# Edits to a nanobody against a Mesorhizobium DUF982 domain-containing protein

The target was a DUF982 domain-containing protein from Mesorhizobium.

Target sequence: MDKLQFTVPVRIKADPTAHVSEIYDVDDALTFLQNWETGRLGPVYQTAMSSCFAAKVNEVTAEQARNDFLNFAQVAGILAKDDAPSTVPEGENGLKPVPK

Starting nanobody, numbered sequentially: QVQLQESGGGLVQPGGSLRLSCAASGSLSSLDIVGWYRQAPGKQRELVAAIFIVGGALYADSVKGRFTISRDNAKNTVYLQMNSLKPEDTAVYYCTAIDLKLSPVYWGQGTQVTVSS

Folding the sequences together gives this model.
Amino acid sequence: MDKLQFTVPVRIKADPTAHVSEIYDVDDALTFLQNWETGRLGPVYQTAMSSCFAAKVNEVTAEQARNDFLNFAQVAGILAKDDAPSTVPEGENGLKPVPK
Amino acid sequence: QVQLQESGGGLVQPGGSLRLSCAASGSLSSLDIVGWYRQAPGKQRELVAAIFIVGGALYADSVKGRFTISRDNAKNTVYLQMNSLKPEDTAVYYCTAIDLKLSPVYWGQGTQVTVSS
Repeated sequence: MDKLQFTVPVRIKADPTAHVSEIYDVDDALTFLQNWETGRLGPVYQTAMSSCFAAKVNEVTAEQARNDFLNFAQVAGILAKDDAPSTVPEGENGLKPVPK
Repeated sequence: QVQLQESGGGLVQPGGSLRLSCAASGSLSSLDIVGWYRQAPGKQRELVAAIFIVGGALYADSVKGRFTISRDNAKNTVYLQMNSLKPEDTAVYYCTAIDLKLSPVYWGQGTQVTVSS
């Protein structure tokens, strides 16, 4: 089992003009946090970085890292609404989410 | 490919100081996160401190105010300054680093720190 993968992705809209992005695992979360420029000194950002780093080195679970990243996304105001369109994994034109 | 080499461990009295060094074989600026973990006998590894290429550092609560992590890009080295050492700081200290550009996590071999009378 991939211990770094999130069971439920975190859905992000990084700016008002962006499509929704999905953060699937700890590596995606670290990459996002690495590129996040606002509020890096804030305790919620630093907690998310700490948890994701700890998960990467197998010191905490991916679930704990996801929870701290989710809290960061809430505080940063970048959580996407549930009905916002996905940007990549589901595709749009010609490919839509299809139940099995 | 990056190799990490720790140095600076040893035996020190309580209240003393040590500075650990972690030298990287490649450019330190290619490592997004560099940190220190420690493992005492019979315990799980725990985060001590980490420094981020984007700026900022974090510390375990047990070492805040006593330990300082820093980096010297010219020497490709990350330092852990450890002050006011206590017996509970006794552990093997490991340098670890992450390159988020599809590289695995890097680990050093460890350096022993012993705080005893």

Binding was never measured; all structures and outcomes described here are computed predictions.

## The CDR2 and CDR3 loops

The first step was I53K+G56V+S103N. Binder Ile53 had only grazed target Gln34, and binder Gly56 and Ser103 had no stable partners. The edits yielded a binder predicted to grip the target more firmly than the starting design, and it became the running best. Val56 lay against target Arg40 and Tyr45, Asn103 formed hydrogen bonds to target Lys56, and Lys53 remained peripheral. Binder Phe52 also gained contact with target Gln34. The added packing and hydrogen bonding probably helped, but no single edit could be credited.

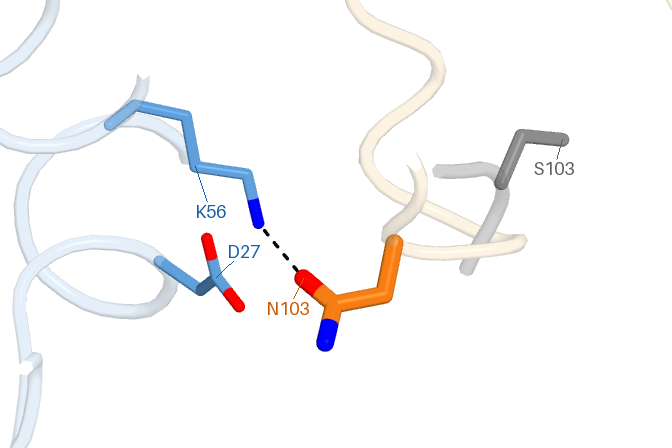
S103N near target Asp27 and Lys56, with the old side chain in gray, the new one in orange and target residues in blue. Each close-up shows one of several predicted models, with close polar atoms joined by dashes; the description keeps to bonds found in a majority of the models.

N103R replaced the asparagine that bonded to target Lys56. Carrying this edit, the binder was expected to attach with about equal firmness, and Asn103 stayed. Arg103 kept a backbone hydrogen bond to target Lys56 and formed salt bridges with target Asp25, Asp27 and Asp28, while binder Phe52 lost target Gln34. Surface salt bridges often barely repay the cost of shedding water and immobilizing a long side chain, which may have been the case here.

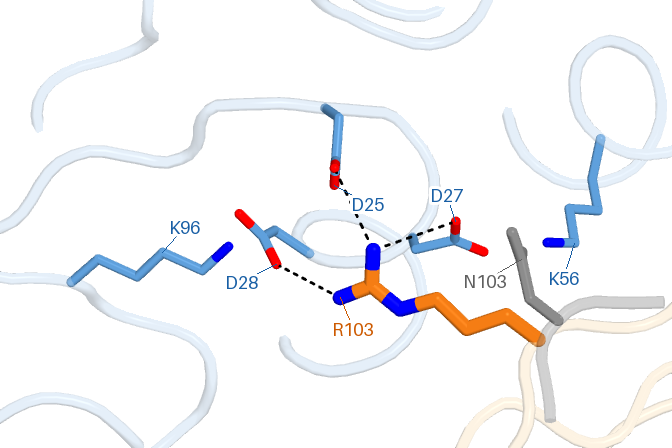
N103R with target Asp25, Asp27, Asp28 and Lys56.

A50V enlarged a binder alanine that rested against target Phe53. The prediction was a worse binder, and the edit was dropped. Val50 touched the same ring and gained no other partner, suggesting that its extra methyl groups crowded a space alanine already filled.

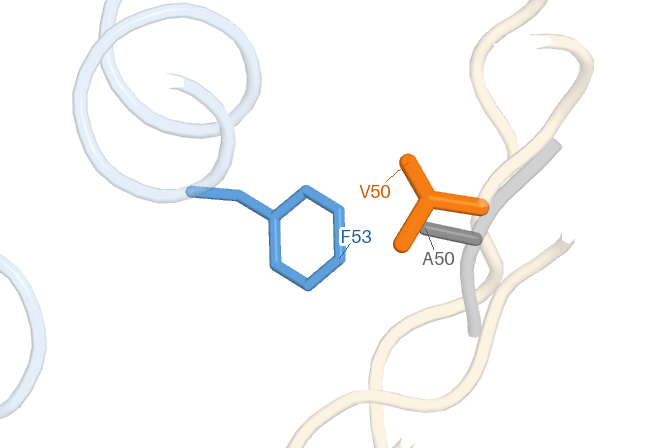
A50V beside target Phe53.

V105F put an aromatic ring in place of a binder valine lying against target Lys56. With the running best as the baseline, it sharply lowered predicted affinity and was discarded. The binder could no longer be placed reliably on the target. The ring may have been too large for the site, though there were no dependable contacts to confirm this.

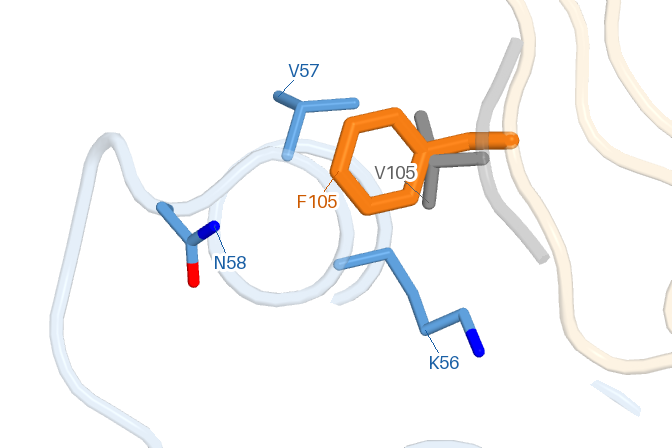
V105F with target Lys56, Val57 and Asn58.

V56E introduced a negative charge where binder Val56 met target Arg40 and Tyr45. It yielded a binder modelled to grip less firmly than the running best, so valine was retained. Glu56 touched target Arg40 and Leu41 but left Tyr45, and binder Asp32 gained a backbone hydrogen bond to target Gln34. No salt bridge to the arginine appeared, so the edit probably gave up nonpolar packing with little return from its charge.

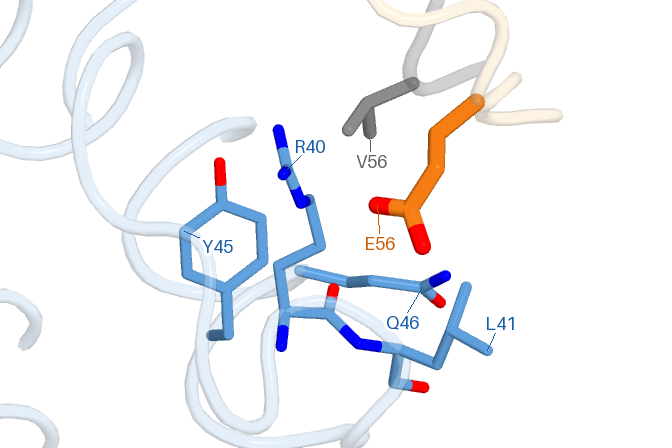
V56E among target Arg40, Leu41, Tyr45 and Gln46.

V54F enlarged the binder valine that contacted target Gln34 and Arg40. With this edit, the binder was predicted to attach less firmly, and the running best stood. Phe54 kept only the arginine contact, while binder Phe52 lost target Gln34 and binder Leu58 lost target Gln46. Accommodating the ring seemed to shift the binder at its neighbours' expense.

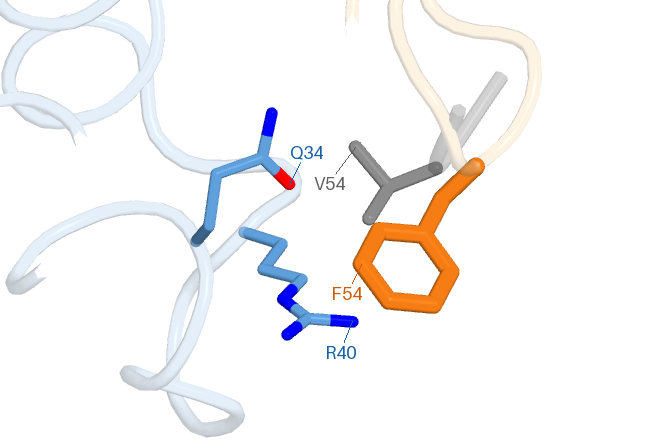
V54F near target Gln34 and Arg40, with the old binder laid onto the new pose.

## Around target Phe53 and Leu30

G35A added a methyl group to a CDR1 glycine that only brushed target Phe53. The computed result was a worse binder, and glycine stayed. No reliable binding geometry emerged. Glycine may have left necessary room for the target's ring, so its sparse contact need not have meant a gap to fill.

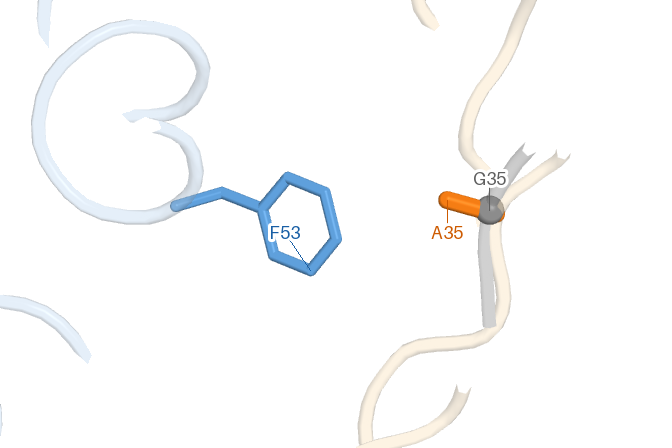
G35A beside target Phe53.

I98V removed one carbon from a CDR3 side chain touching target Phe53 and Lys56. Relative to the running best, it raised predicted affinity and was carried forward. Val98 kept both partners, and binder Val105 gained contact with target Val57. The shorter side chain plausibly let the loop settle more closely against the target helix.

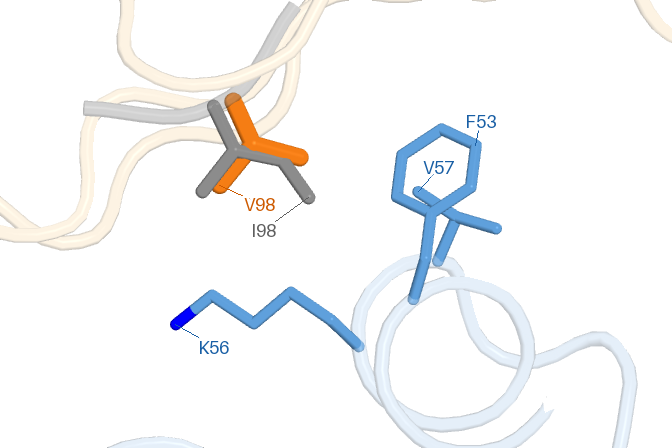
I98V with target Phe53, Lys56 and Val57.

The next step was K53L+L100F+N103E. In the binder, Lys53 had grazed target Gln34, Leu100 had rested on target Leu30, and Asn103 had bonded to target Lys56. The resulting design was predicted to grip far less firmly and was set aside. Leu53 stayed peripheral and Phe100 reached target Leu30 and Gln34, but Glu103 had no lasting partner and binder Val105 lost target Lys56. Repulsion between Glu103 and the acidic patch around target Asp27 was one possible cause, although the edits were not tested separately.

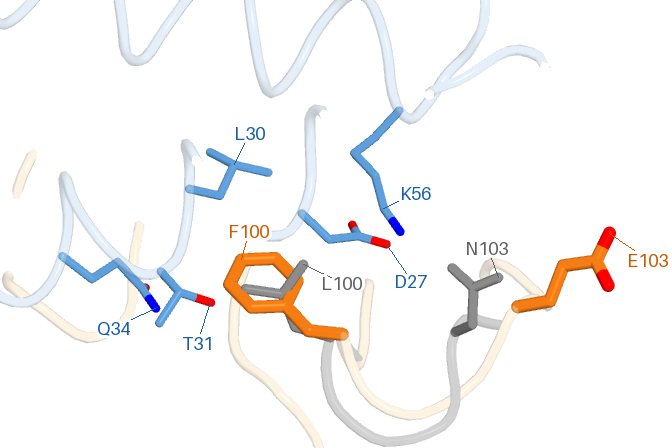
L100F+N103E with target Asp27, Leu30, Gln34 and Lys56.

V56I+V98I+L100V resized three nonpolar binder residues. Val56 had touched target Arg40, Tyr45 and Met49; Val98, target Phe53 and Lys56; and Leu100, target Leu30. Carrying these edits, the binder was expected to attach less firmly, and none was kept. Ile56 lost target Met49, whereas Ile98 added target Val57, Val100 added target Asp27, and binder Asp32 met target Gln34. Undoing the favorable I98V edit probably contributed, but its share could not be determined.

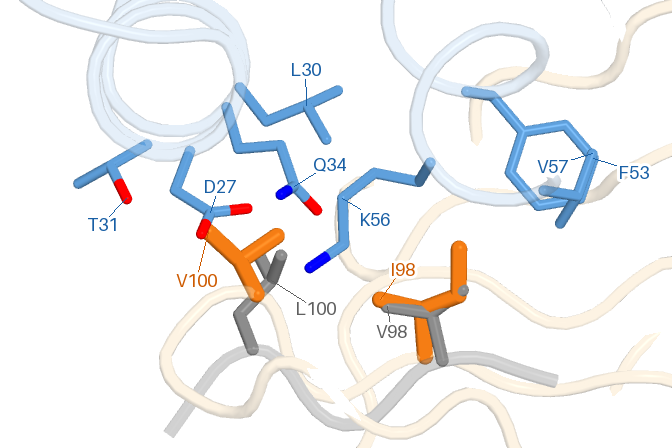
V98I+L100V with target Asp27, Leu30, Phe53, Lys56 and Val57.

## Around target Gln34 and Arg40

F52N replaced a CDR2 ring that spanned target Leu30, Gln34 and Met49. The prediction was a much worse binder, so Phe52 remained. The variant had no dependable placement on the target. A small polar amide presumably could not cover the largely nonpolar surface that the ring had shielded from water.

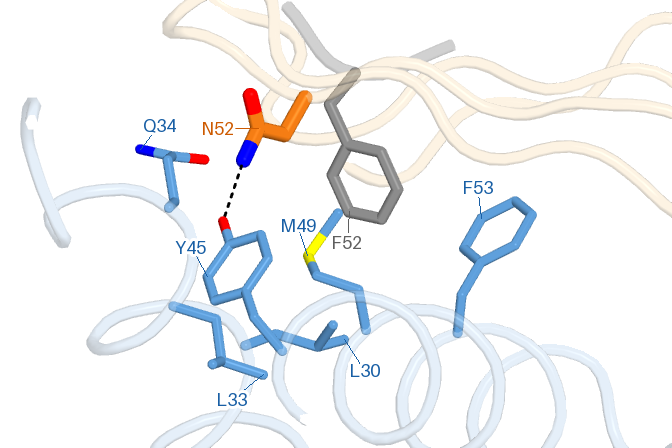
F52N with target Leu30, Leu33, Gln34, Tyr45, Met49 and Phe53.

V54N placed the same amide at a binder valine then touching target Gln34. Against the running best, it raised computed affinity and was adopted. Asn54 lay against target Gln34 and Arg40, formed hydrogen bonds to the target's Gln34 backbone and Tyr45, and made a backbone hydrogen bond to target Arg40. This site apparently suited a compact residue able to satisfy nearby polar groups, which the side chains of valine and phenylalanine could not do.

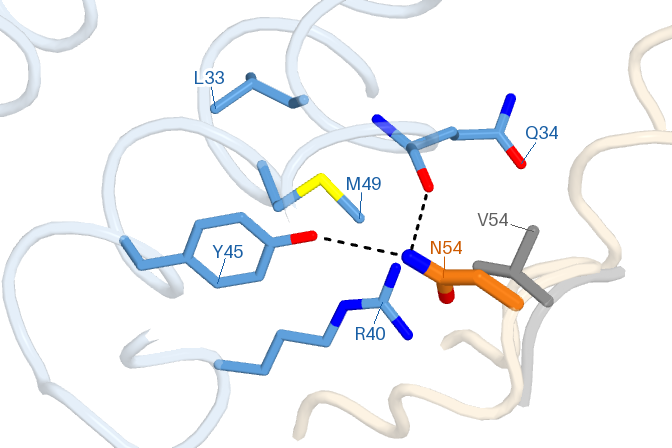
V54N with target Gln34, Arg40 and Tyr45.

I33L+V56T+L100H altered all three binder loops. Ile33 had contacted target Leu30 and Phe53; Val56, target Arg40, Tyr45 and Met49; and Leu100, target Asp27 and Leu30. The edits yielded a binder modelled to grip far less firmly, and they were dropped. Leu33 kept its partners, Thr56 traded its packing for a hydrogen bond to target Arg40, and His100 disengaged. Binder Tyr37 also lost target Phe53, and binder Asn54 lost target Arg40. Making two nonpolar contacts polar was a likely cause, though I33L could also have mattered.

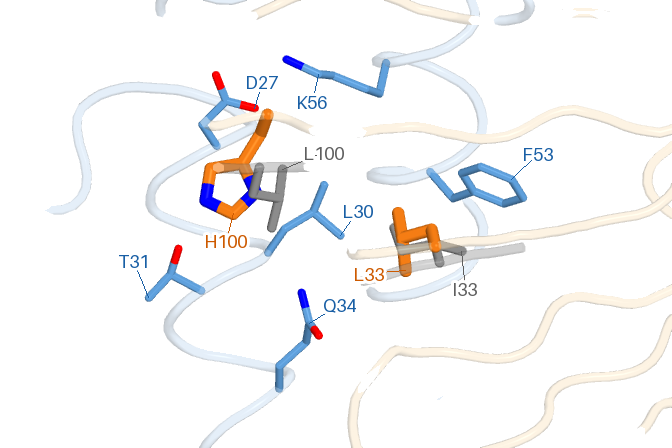
I33L+L100H with target Asp27, Leu30 and Phe53.

## The CDR3 rim and the surface facing target Phe53

N103H exchanged the binder asparagine that was hydrogen-bonded to target Lys56. With histidine there, the binder was predicted to attach about as firmly, and the running best was unchanged. His103 touched and bonded to target Asp27 and made a backbone hydrogen bond to target Lys56. Asparagine, arginine and histidine had all bonded to this lysine, which suggested that the shared link mattered more than reaching the acidic patch.

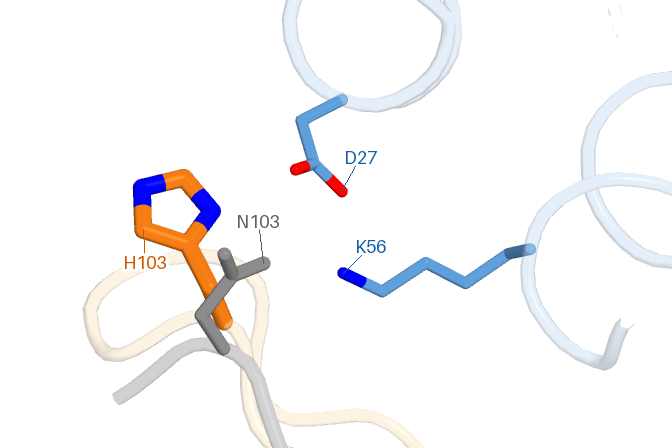
N103H between target Asp27 and Lys56.

G35L+A50R+T96V changed three binder residues around target Phe53, which Ala50 and Thr96 had pressed against and Gly35 had skimmed. With the running best as the baseline, the combination greatly lowered predicted affinity and was rejected. No trustworthy arrangement of the complex was obtained. Crowding by leucine and arginine would agree with the results of G35A and A50V, while the effect of T96V remained unknown.

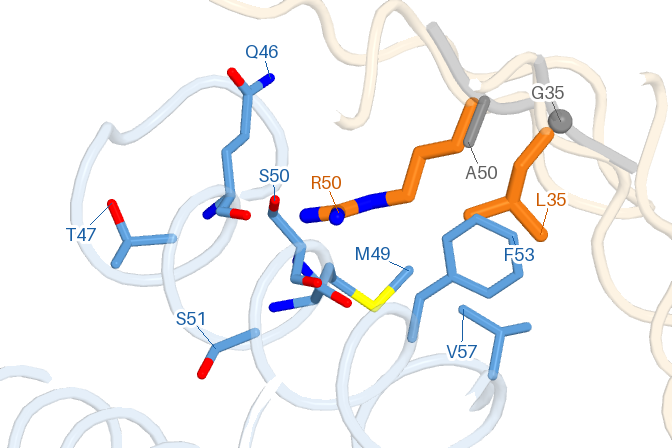
G35L+A50R near target Met49, Ser50, Phe53 and Val57, with the variant laid onto the earlier design's pose.

P104A replaced a CDR3 proline that had no persistent contact with the target. The computed result was a better binder, which became the running best. Ala104 had no persistent contact either, so the contacts did not explain the gain. Releasing proline's backbone constraint may have helped the neighbouring binder residues, Asn103 and Val105, sit more comfortably.

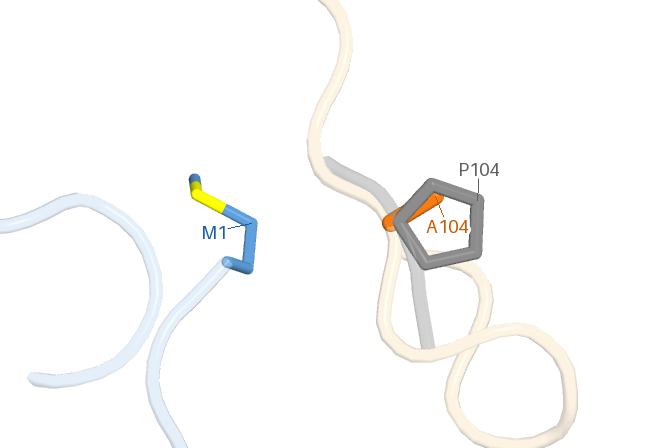
P104A with target Met1.

G35Y introduced a large ring at the binder glycine bordering target Phe53. It yielded a binder expected to grip far less firmly than the running best and was not kept. Its position on the target was uncertain, as with every replacement of Gly35, consistent with there being no room for a side chain.

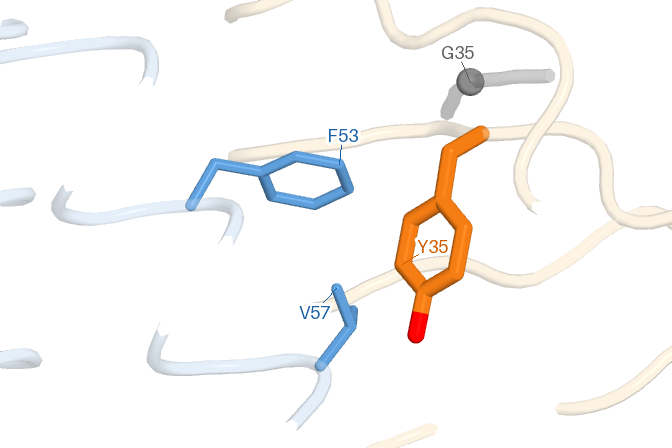
G35Y beside target Phe53 and Val57.

## The whole interface

The best design overall carried I53K+V54N+G56V+I98V+S103N+P104A. It was predicted to bind far better than the starting nanobody, and its interface was modelled with confidence.

Final sequence: QVQLQESGGGLVQPGGSLRLSCAASGSLSSLDIVGWYRQAPGKQRELVAAIFKNGVALYADSVKGRFTISRDNAKNTVYLQMNSLKPEDTAVYYCTAVDLKLNAVYWGQGTQVTVSS

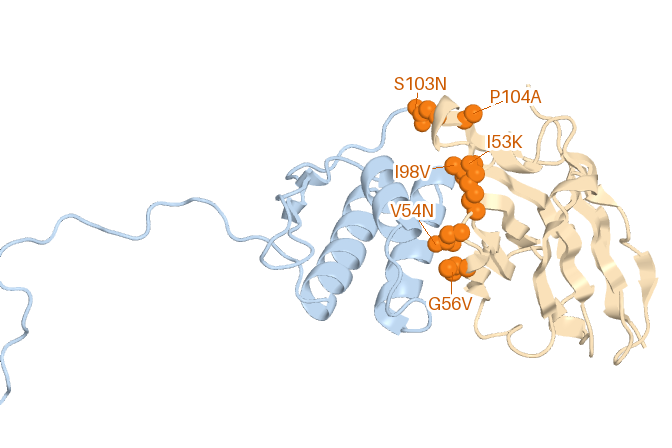
The final complex, with the target in pale blue, the binder in pale orange and side chains that differ from the start as orange spheres.

The predictions favored a close-fitting, largely nonpolar seat for target Phe53, formed by binder Ile33, Tyr37, Leu47, Ala50, Thr96 and Val98. Smaller residues did better there: glycine at binder position 35, alanine at 50 and valine at 98. Nearby, binder Trp107 touched target Val57 and binder Arg45 formed a salt bridge with target Glu59, although neither was tested by an edit.

In the binder's CDR2, the predictions favored an aromatic ring at 52 against target Gln34 and Met49, a compact hydrogen-bonding residue at 54 toward the target's Gln34 backbone, and a small nonpolar residue at 56 against target Arg40, Tyr45 and Met49. In CDR3, they favored a residue at 103 able to bond to target Lys56, alanine over proline at 104, and valine over phenylalanine at 105. Leucine at 100, against target Leu30, was supported only by combined edits.

They argued against extra bulk around target Phe53, phenylalanine at binder position 54 or 105, loss of the ring at 52, and glutamate at 56 or, less certainly, at 103. Additional contacts alone did not ensure better predicted binding, especially when existing packing was lost to make them.